Our starting design is a nanobody set against a transglycosylase from Eubacteriales, possibly just one domain of that protein.

The target sequence: MEKKFNEEVYRNGSEVVCDACGSVIKHINVKARIIARQAEGFNVTEQYFACQECGKKYTVMIVDHEMQFLIQKRQQVERQIKLHRQIRSRAQTIQRLVTKIEKIKKQQEERMIMLKEQYKEEIES

The starting nanobody: EVQLVESGGGLVQAGGSLRLSCVASGIDVDGLAMAWYRQPPGNERDWVATIDDERTDYADSVKGRFTVSRDNAKNTLYLQMNSLEPEDTATYYCWDYLNLIWGQGTLVTVSS

This is the structural model for those sequences.
Amino acid sequence: MEKKFNEEVYRNGSEVVCDACGSVIKHINVKARIIARQAEGFNVTEQYFACQECGKKYTVMIVDHEMQFLIQKRQQVERQIKLHRQIRSRAQTIQRLVTKIEKIKKQQEERMIMLKEQYKEEIES
Amino acid sequence: EVQLVESGGGLVQAGGSLRLSCVASGIDVDGLAMAWYRQPPGNERDWVATIDDERTDYADSVKGRFTVSRDNAKNTLYLQMNSLEPEDTATYYCWDYLNLIWGQGTLVTVSS
Repeated sequence: MEKKFNEEVYRNGSEVVCDACGSVIKHINVKARIIARQAEGFNVTEQYFACQECGKKYTVMIVDHEMQFLIQKRQQVERQIKLHRQIRSRAQTIQRLVTKIEKIKKQQEERMIMLKEQYKEEIES
Repeated sequence: EVQLVESGGGLVQAGGSLRLSCVASGIDVDGLAMAWYRQPPGNERDWVATIDDERTDYADSVKGRFTVSRDNAKNTLYLQMNSLEPEDTATYYCWDYLNLIWGQGTLVTVSS
């Protein structure tokens, strides 16, 4: 059975079943650890959680310098959407920002595929 | 909401010592990768030290003089700075690798 853990599961707070031991993980606690140094004090980190019963680790995200930029850009747009909703801006204004978030999420997904391959040994150690 | 609050900065003479604190709220610092950075006046933000679980790493310019540590019971990251030099003058920032956030900074001025 293929793994079902991904960033969407982490963000939605859904229960997940550990595919190694069958235990239900009800309260996902994501942590970050350093897996490599990229340059000039830029560290590559793995965000992960672990099954409390058997210890199997699940990688949620790998964050290098470019991924960090994408995440921070997305967070900035999310704050703009929150403000525009509070002041009841036009729906078209909010929709443009939502579309921008979708584009950034796609860029994150593409980067994540590359990072999983690049750091395969580090995340499996 | 996750927040980091630095404190402990001040004016100190060369050769002196300071201990900086970074109190976290909204996250648990236990086992979390965190770092100290500093920004000298008119310059870019430079990496100082990183702690990840019990592993520590330091910029060459501070090795042997600075020690990063944490107290999980107080949810606090520390930077012990010894043998301070005027070149250590900067605003010091705490960094959280999970949430990708900075604190507000604490100013350290080292006079000769």

We number each chain sequentially, without an antibody numbering scheme. Every structure here is a computed model, and every change in binding is a prediction rather than a measurement.

The nanobody sits mainly along a target strand. In CDR1, A33 makes a backbone-to-backbone hydrogen bond with target A32. In CDR2, T50 and D52 rest on target I34, and D57 forms a salt bridge with target R37, which framework W47 also touches. In CDR3, Y97 lies on target N43 and T45, L98 on target V30 and Q47, and W95 and L100 reach a target helix at Q68 and I71.

Each step alters the baseline, our best design so far, which begins as this one.

## Step 1: D52A+W95H+L100I

D52A+W95H+L100I comes out behind in the prediction. The variant has no reliable pose, so we can only reason from the old contacts. Alanine cannot keep D52's hydrogen bond to the backbone of target I34, and histidine offers target Q68 less surface than tryptophan. Isoleucine stays hydrophobic but changes the shape facing target V63 and I71.

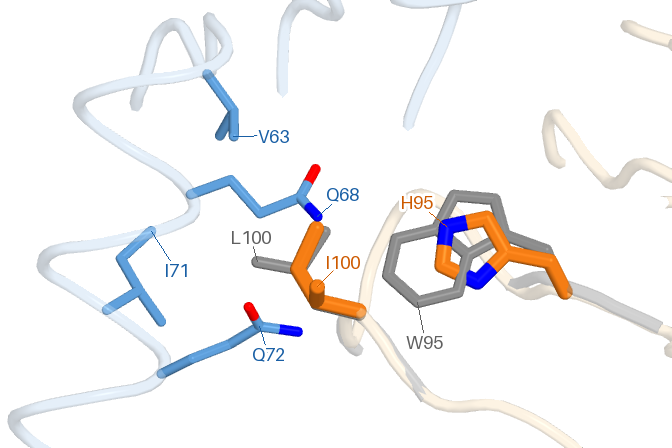
L100I and W95H, overlaid on the baseline pose near target V63, Q68, I71 and Q72, with old side chains gray, new ones orange and target residues blue. Only one of the repeated predictions is pictured each time, with dashes for its possible hydrogen bonds; only those that persist from model to model count as bonds in the text.

## Step 2: D52Y+Y97R+L100S

D52Y+Y97R+L100S is predicted to weaken binding, and the model cannot place the nanobody with confidence. The baseline's Y97 both hydrogen-bonds to target N43 and lies against N43 and T45, a double role that flexible, charged arginine may fill poorly. Serine also removes most of the hydrophobic surface at binder position 100, while tyrosine could crowd position 52.

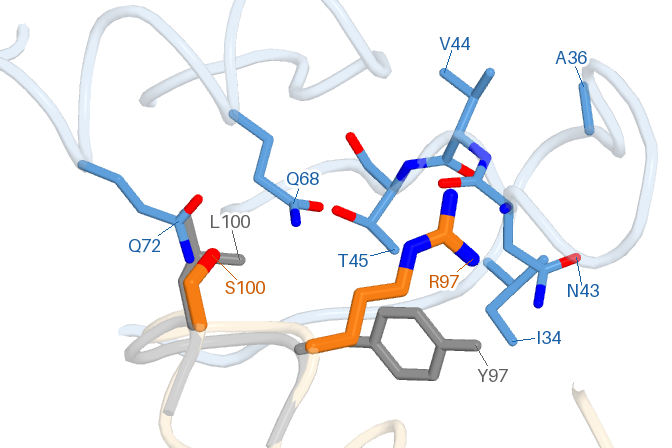
Y97R and L100S, overlaid on the baseline pose near target N43, T45 and Q68.

## Step 3: D52I+Y97R

The pair D52I+Y97R is predicted to be harmful, again leaving the pose uncertain. L100 is intact this time, so the other two positions are enough to cause trouble. Isoleucine might seem a good neighbour for target I34, but its side chain cannot hydrogen-bond to that residue's backbone as aspartate does.

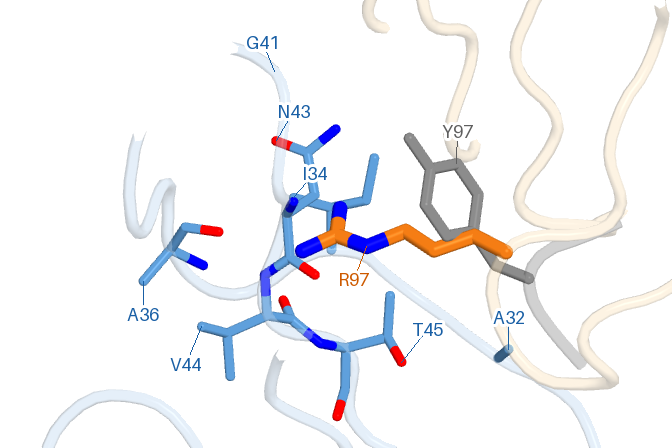
Y97R, overlaid on the baseline pose near target I34, N43 and T45.

## Step 4: Y97S+L100H

With Y97S+L100H, the design falls behind in the prediction, and no dependable pose emerges. Serine keeps a hydroxyl but lacks the ring that covers target N43 and T45. Histidine brings polarity to where leucine meets target V63 and I71. Either could loosen CDR3.

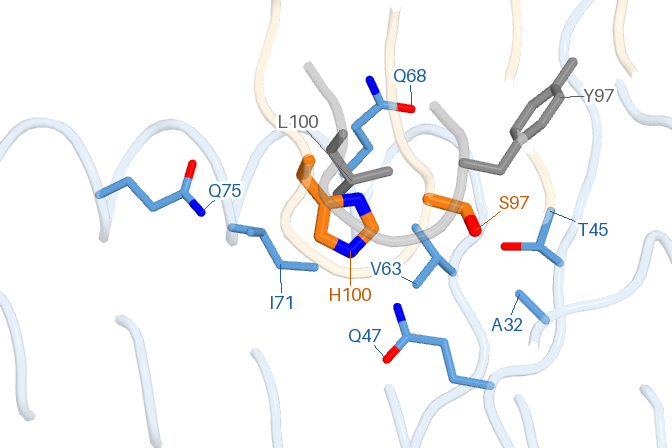
L100H and Y97S near target T45, V63 and I71.

## Step 5: L32Y+D57Y+N99Y

L32Y+D57Y+N99Y is predicted to weaken binding. In the baseline, binder L32 only grazes target A32, and binder N99 only grazes target Q75. With the new pose unresolved, the clearest suspect is the loss of D57's charge, which pairs with target R37, although the added bulk may matter too.

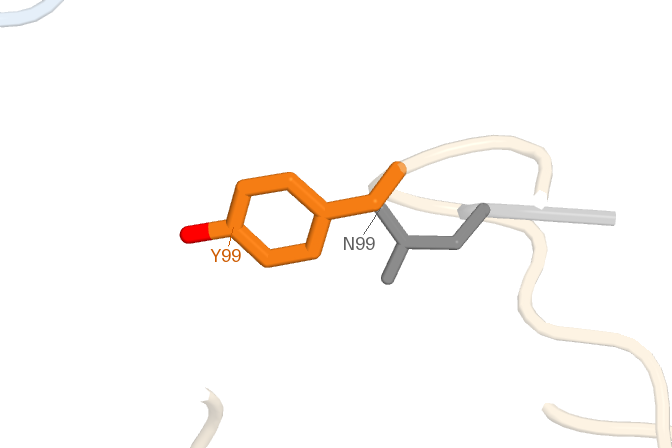
N99Y, with no target residue close enough to be drawn.

## Step 6: L32R+Y97Q

The prediction puts L32R+Y97Q behind the baseline, without a trustworthy pose. Glutamine could still hydrogen-bond to target N43, but it has no aromatic face. Arginine at binder position 32 adds positive charge near a strand already carrying target K31 and R33, which may be unwelcome.

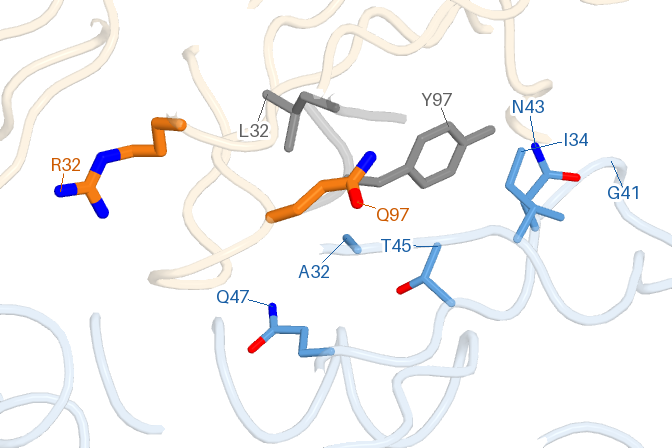
Y97Q and L32R near target A32, N43 and T45.

## Step 7: D52A+D57R+Y97L

D52A+D57R+Y97L is predicted to be harmful, and the nanobody finds no settled position. On chemistry alone, this gives up side-chain hydrogen bonds to the target's I34 backbone and N43. It also puts a positive charge opposite target R37, plausibly turning attraction into repulsion.

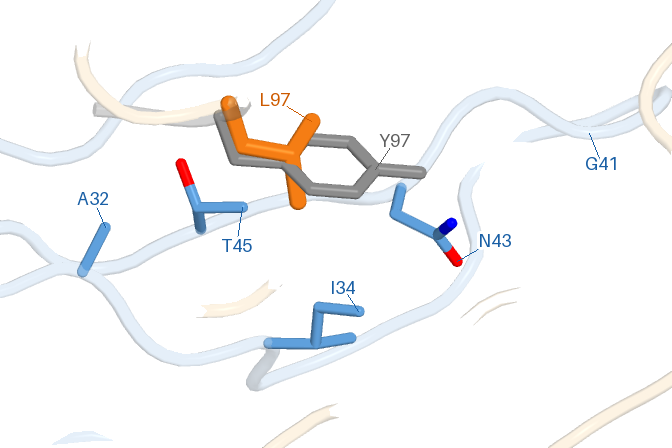
Y97L, overlaid on the baseline pose near target I34, N43 and T45.

## Step 8: W95F+L98F

W95F+L98F comes out behind in the prediction. Both substitutions stay hydrophobic, yet the pose becomes unreliable. Binder L98 normally nestles against target V30 and Q47 while its backbone hydrogen-bonds to Q47, and a rigid ring might disturb that fit. The smaller ring at binder position 95 may also cover target Q68 less well.

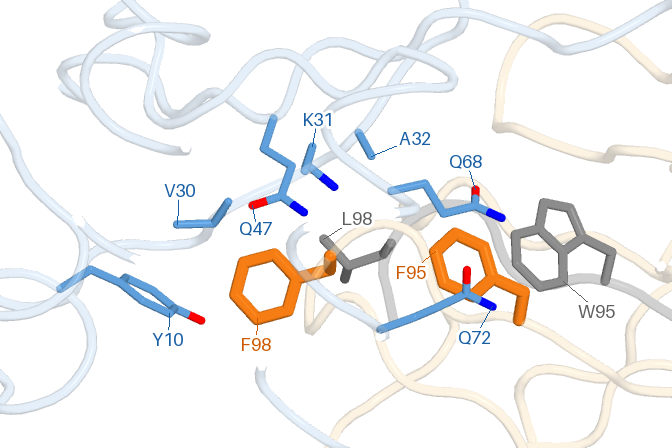
L98F and W95F near target V30, Q47 and Q68.

## Step 9: D30K+R55Y+W95G

D30K+R55Y+W95G is predicted to weaken binding, with no convincing pose to inspect. In the baseline, binder D30 has no lasting target contact and R55 only brushes target I34. That directs suspicion to glycine, which removes the side chain lying on target Q68 and could make CDR3 floppier.

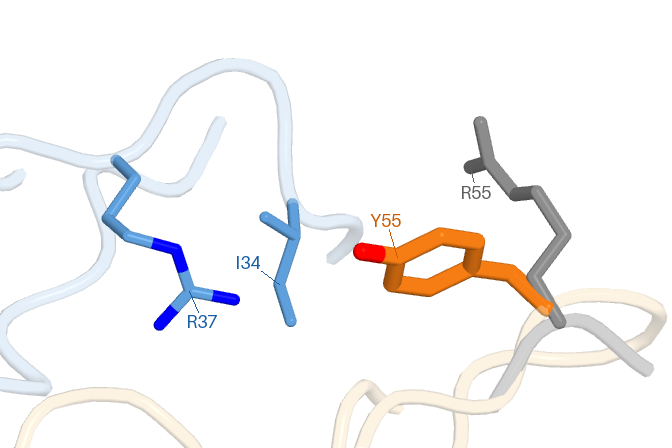
R55Y, overlaid on the baseline pose near target I34 and R37.

## Step 10: Y97F+L100N

Y97F+L100N is predicted to be harmful, and its placement stays in doubt. Phenylalanine keeps the ring but drops the hydroxyl available to target N43. We cannot blame that alone, because asparagine simultaneously puts a polar amide against hydrophobic target V63 and I71. The starting design remains our baseline.

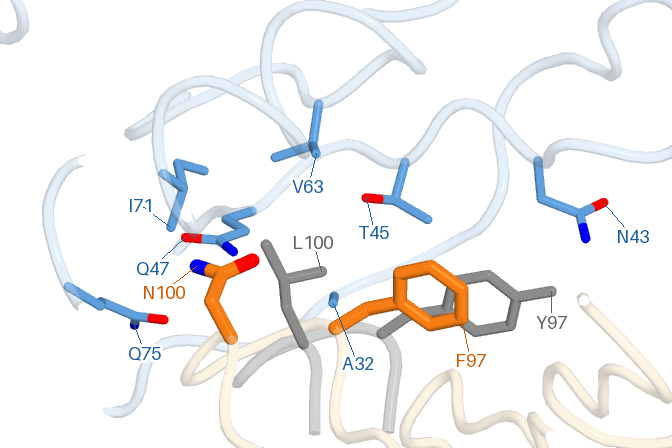
Y97F and L100N near target N43, T45, V63 and I71.

## Step 11: M34F+T56E+L100F

M34F+T56E+L100F comes out far ahead in the prediction and becomes the baseline. Binder F100 keeps leucine's contacts with target V63 and I71 and extends to target M61, a reasonable match of ring to hydrophobic patch. Binder positions 34 and 56 make no steady target contact before or after, so any effect of theirs is probably indirect.

Elsewhere, binder L32 now rests on target K31, and target E40 gains packing from binder W47 and a backbone hydrogen bond with binder D60. Binder A33 loses its backbone bond to target A32. We cannot assign the gain to any one substitution.

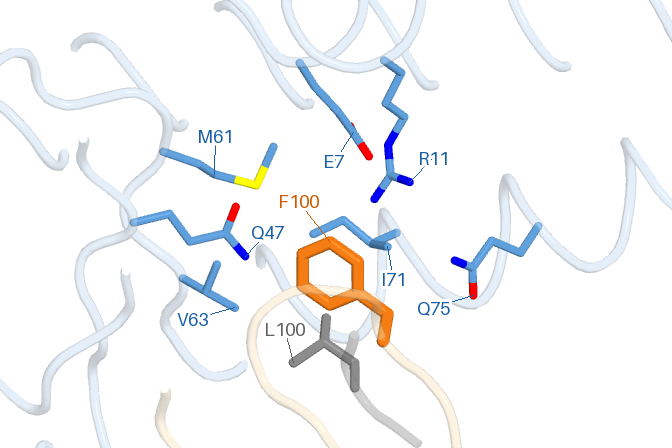
L100F near target M61, V63 and I71.

## Step 12: D28T+L32N+D57E

D28T+L32N+D57E is predicted to strengthen binding, and we carry all three forward. Binder N32 still lies against target K31, and its amide adds a hydrogen bond to the backbone of target A32, which leucine's side chain cannot offer. Binder T28 just reaches target K31. The longer E57 trades the salt bridge with target R37 for a hydrogen bond to target N43.

CDR1 also appears to resettle. The backbone pairing with target A32 passes from binder G31 back to A33, though A33 packs there no longer. In CDR3, L98 gains contact with target K31, and Y97 hydrogen-bonds to target N43 while losing a backbone bond to target Q47. Better pairing along the strand is a plausible explanation.

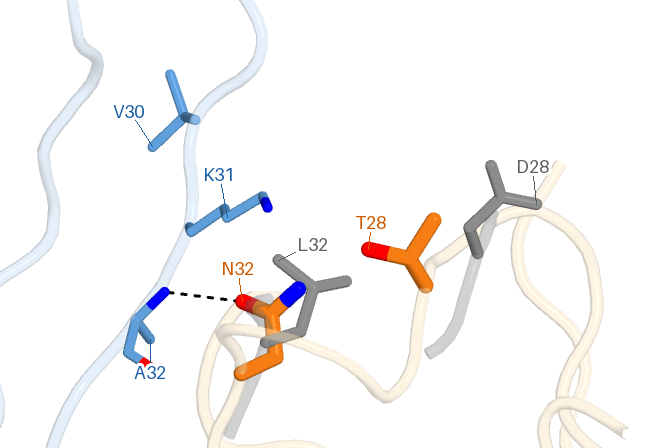
L32N and D28T near target V30, K31 and A32.

## Step 13: N99I+F100H

N99I+F100H lands behind in the prediction. Binder I99 gains a backbone hydrogen bond to target Q75, and H100 touches target V63, Q68 and I71, just as F100 does in the current baseline. The contacts therefore don't explain the loss, though histidine's polar ring may suit this largely hydrophobic patch less well.

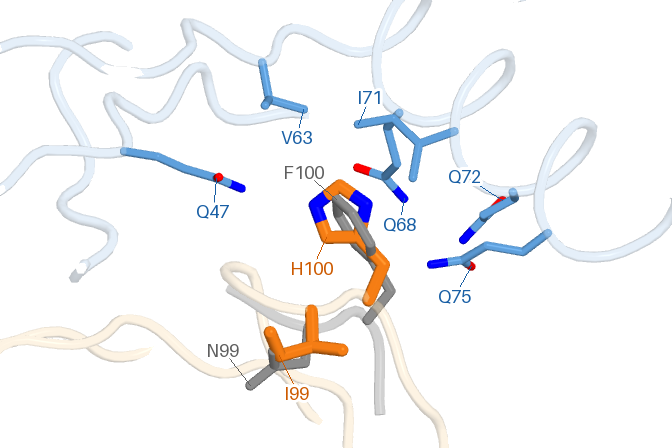
F100H and N99I near target V63, Q68, I71 and Q75.

## Step 14: E57L+W95H+Y97T

E57L+W95H+Y97T is predicted to weaken binding sharply, and confidence in the pose disappears. Binder E57 and Y97 both hydrogen-bond to target N43; leucine cannot, and threonine is probably too short. Histidine also shrinks the ring against target Q68, so several supports may go at once.

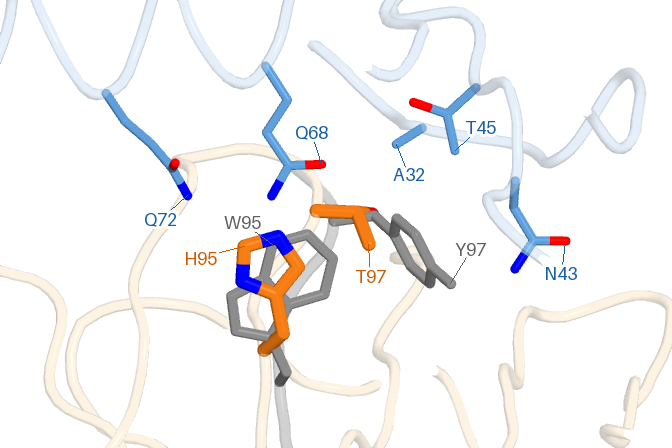
Y97T and W95H near target N43, T45 and Q68.

## Step 15: G31T+F100W

G31T+F100W is predicted to be very harmful, leaving no secure pose. Binder G31 skims target K31, A32 and Y48, where a branched side chain could crowd the strand or restrict CDR1's backbone. Tryptophan, meanwhile, may be too large for the space beside target V63 and I71.

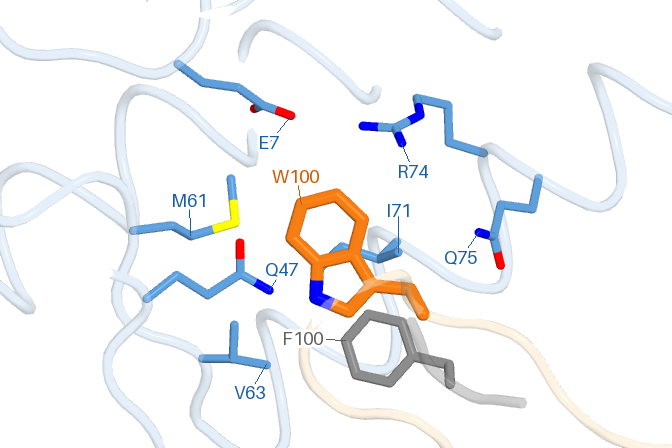
F100W near target M61, V63 and I71.

## Step 16: E57D+F100L

E57D+F100L comes out ahead in the prediction and becomes the baseline. Both substitutions restore starting residues. Binder D57 leaves target N43 and recovers its salt bridge with target R37. Binder L100 lies along the helix at target Q68, I71 and Q72, giving up phenylalanine's contact with V63, and binder R55 gains packing on target I35.

So the earlier gains do not require keeping E57 or F100. A substitution can travel with an improvement without being its cause.

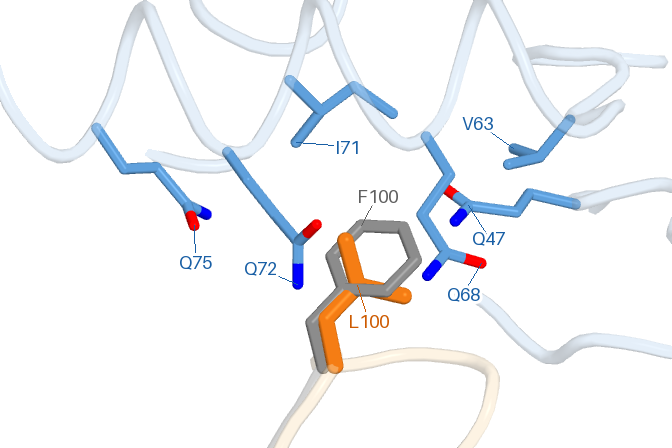
F100L near target Q68, I71 and Q72.

## Step 17: Y58G+L98V+L100H

Y58G+L98V+L100H falls far behind in the prediction. The shorter V98 keeps the backbone hydrogen bond to target Q47 and touches target K31 and A32, but no longer packs against V30 or Q47. Binder H100 retains only target I71, and binder position 58 shifts from grazing target E40 to grazing R37.

Binder D30 also loses a backbone hydrogen bond to target K31, and binder A33 comes away from target I34. Thinner CDR3 packing may thus loosen CDR1 as well.

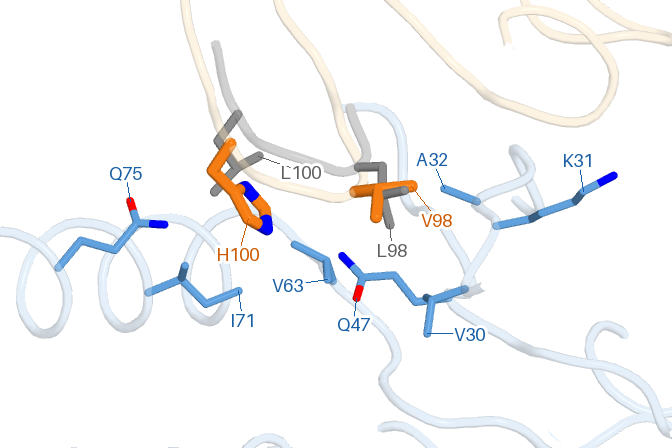
L98V and L100H near target V30, Q47 and I71.

## What this target wants

The best design is the baseline from step 16, which differs from the start by D28T+L32N+M34F+T56E. It has a confidently modelled interface and is predicted to bind far more strongly than the start.

Its sequence: EVQLVESGGGLVQAGGSLRLSCVASGITVDGNAFAWYRQPPGNERDWVATIDDEREDYADSVKGRFTVSRDNAKNTLYLQMNSLEPEDTATYYCWDYLNLIWGQGTLVTVSS

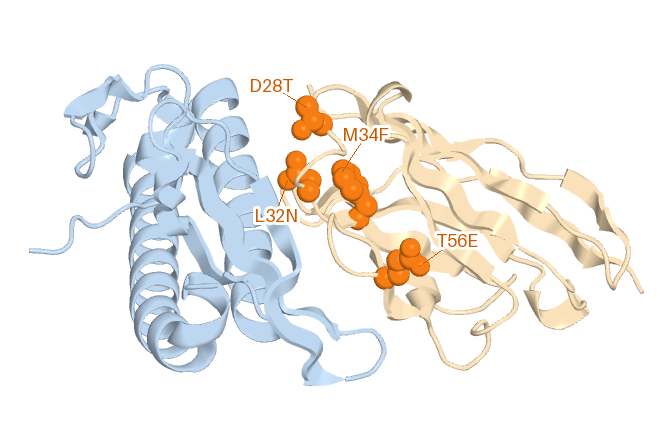
The whole final complex, with the target pale blue, the binder pale orange and side chains that differ from the start as orange spheres.

The predictions favor a binder that hydrogen-bonds along the target's exposed strand. Binder N32 and A33 engage the backbone of target A32, and D52 that of target I34, so positions 32 and 52 suit short polar side chains. Binder T50 rests on target I34 and bonds to target N43. Position 57 suits an acid, with aspartate pairing with target R37, while framework W47 covers target E40 and G41. Binder F34 and E56 belong to the favored combination, although contacts do not explain their role.

In CDR3, the predictions favor tyrosine at 97, finally lying on target I34 and T45, and leucine at 98, spanning target V30, K31, A32 and Q47. Position 100 suits a medium-sized hydrophobic side chain against target I71, either leucine or phenylalanine. W95 is worth keeping too, though it is not among the final contacts.

They disfavor variants that replace binder D52, W95, Y97 or L98, remove the acid at 57, or put a polar residue or tryptophan at 100. Every such substitution came with others, so these are patterns across combinations rather than verdicts on single residues.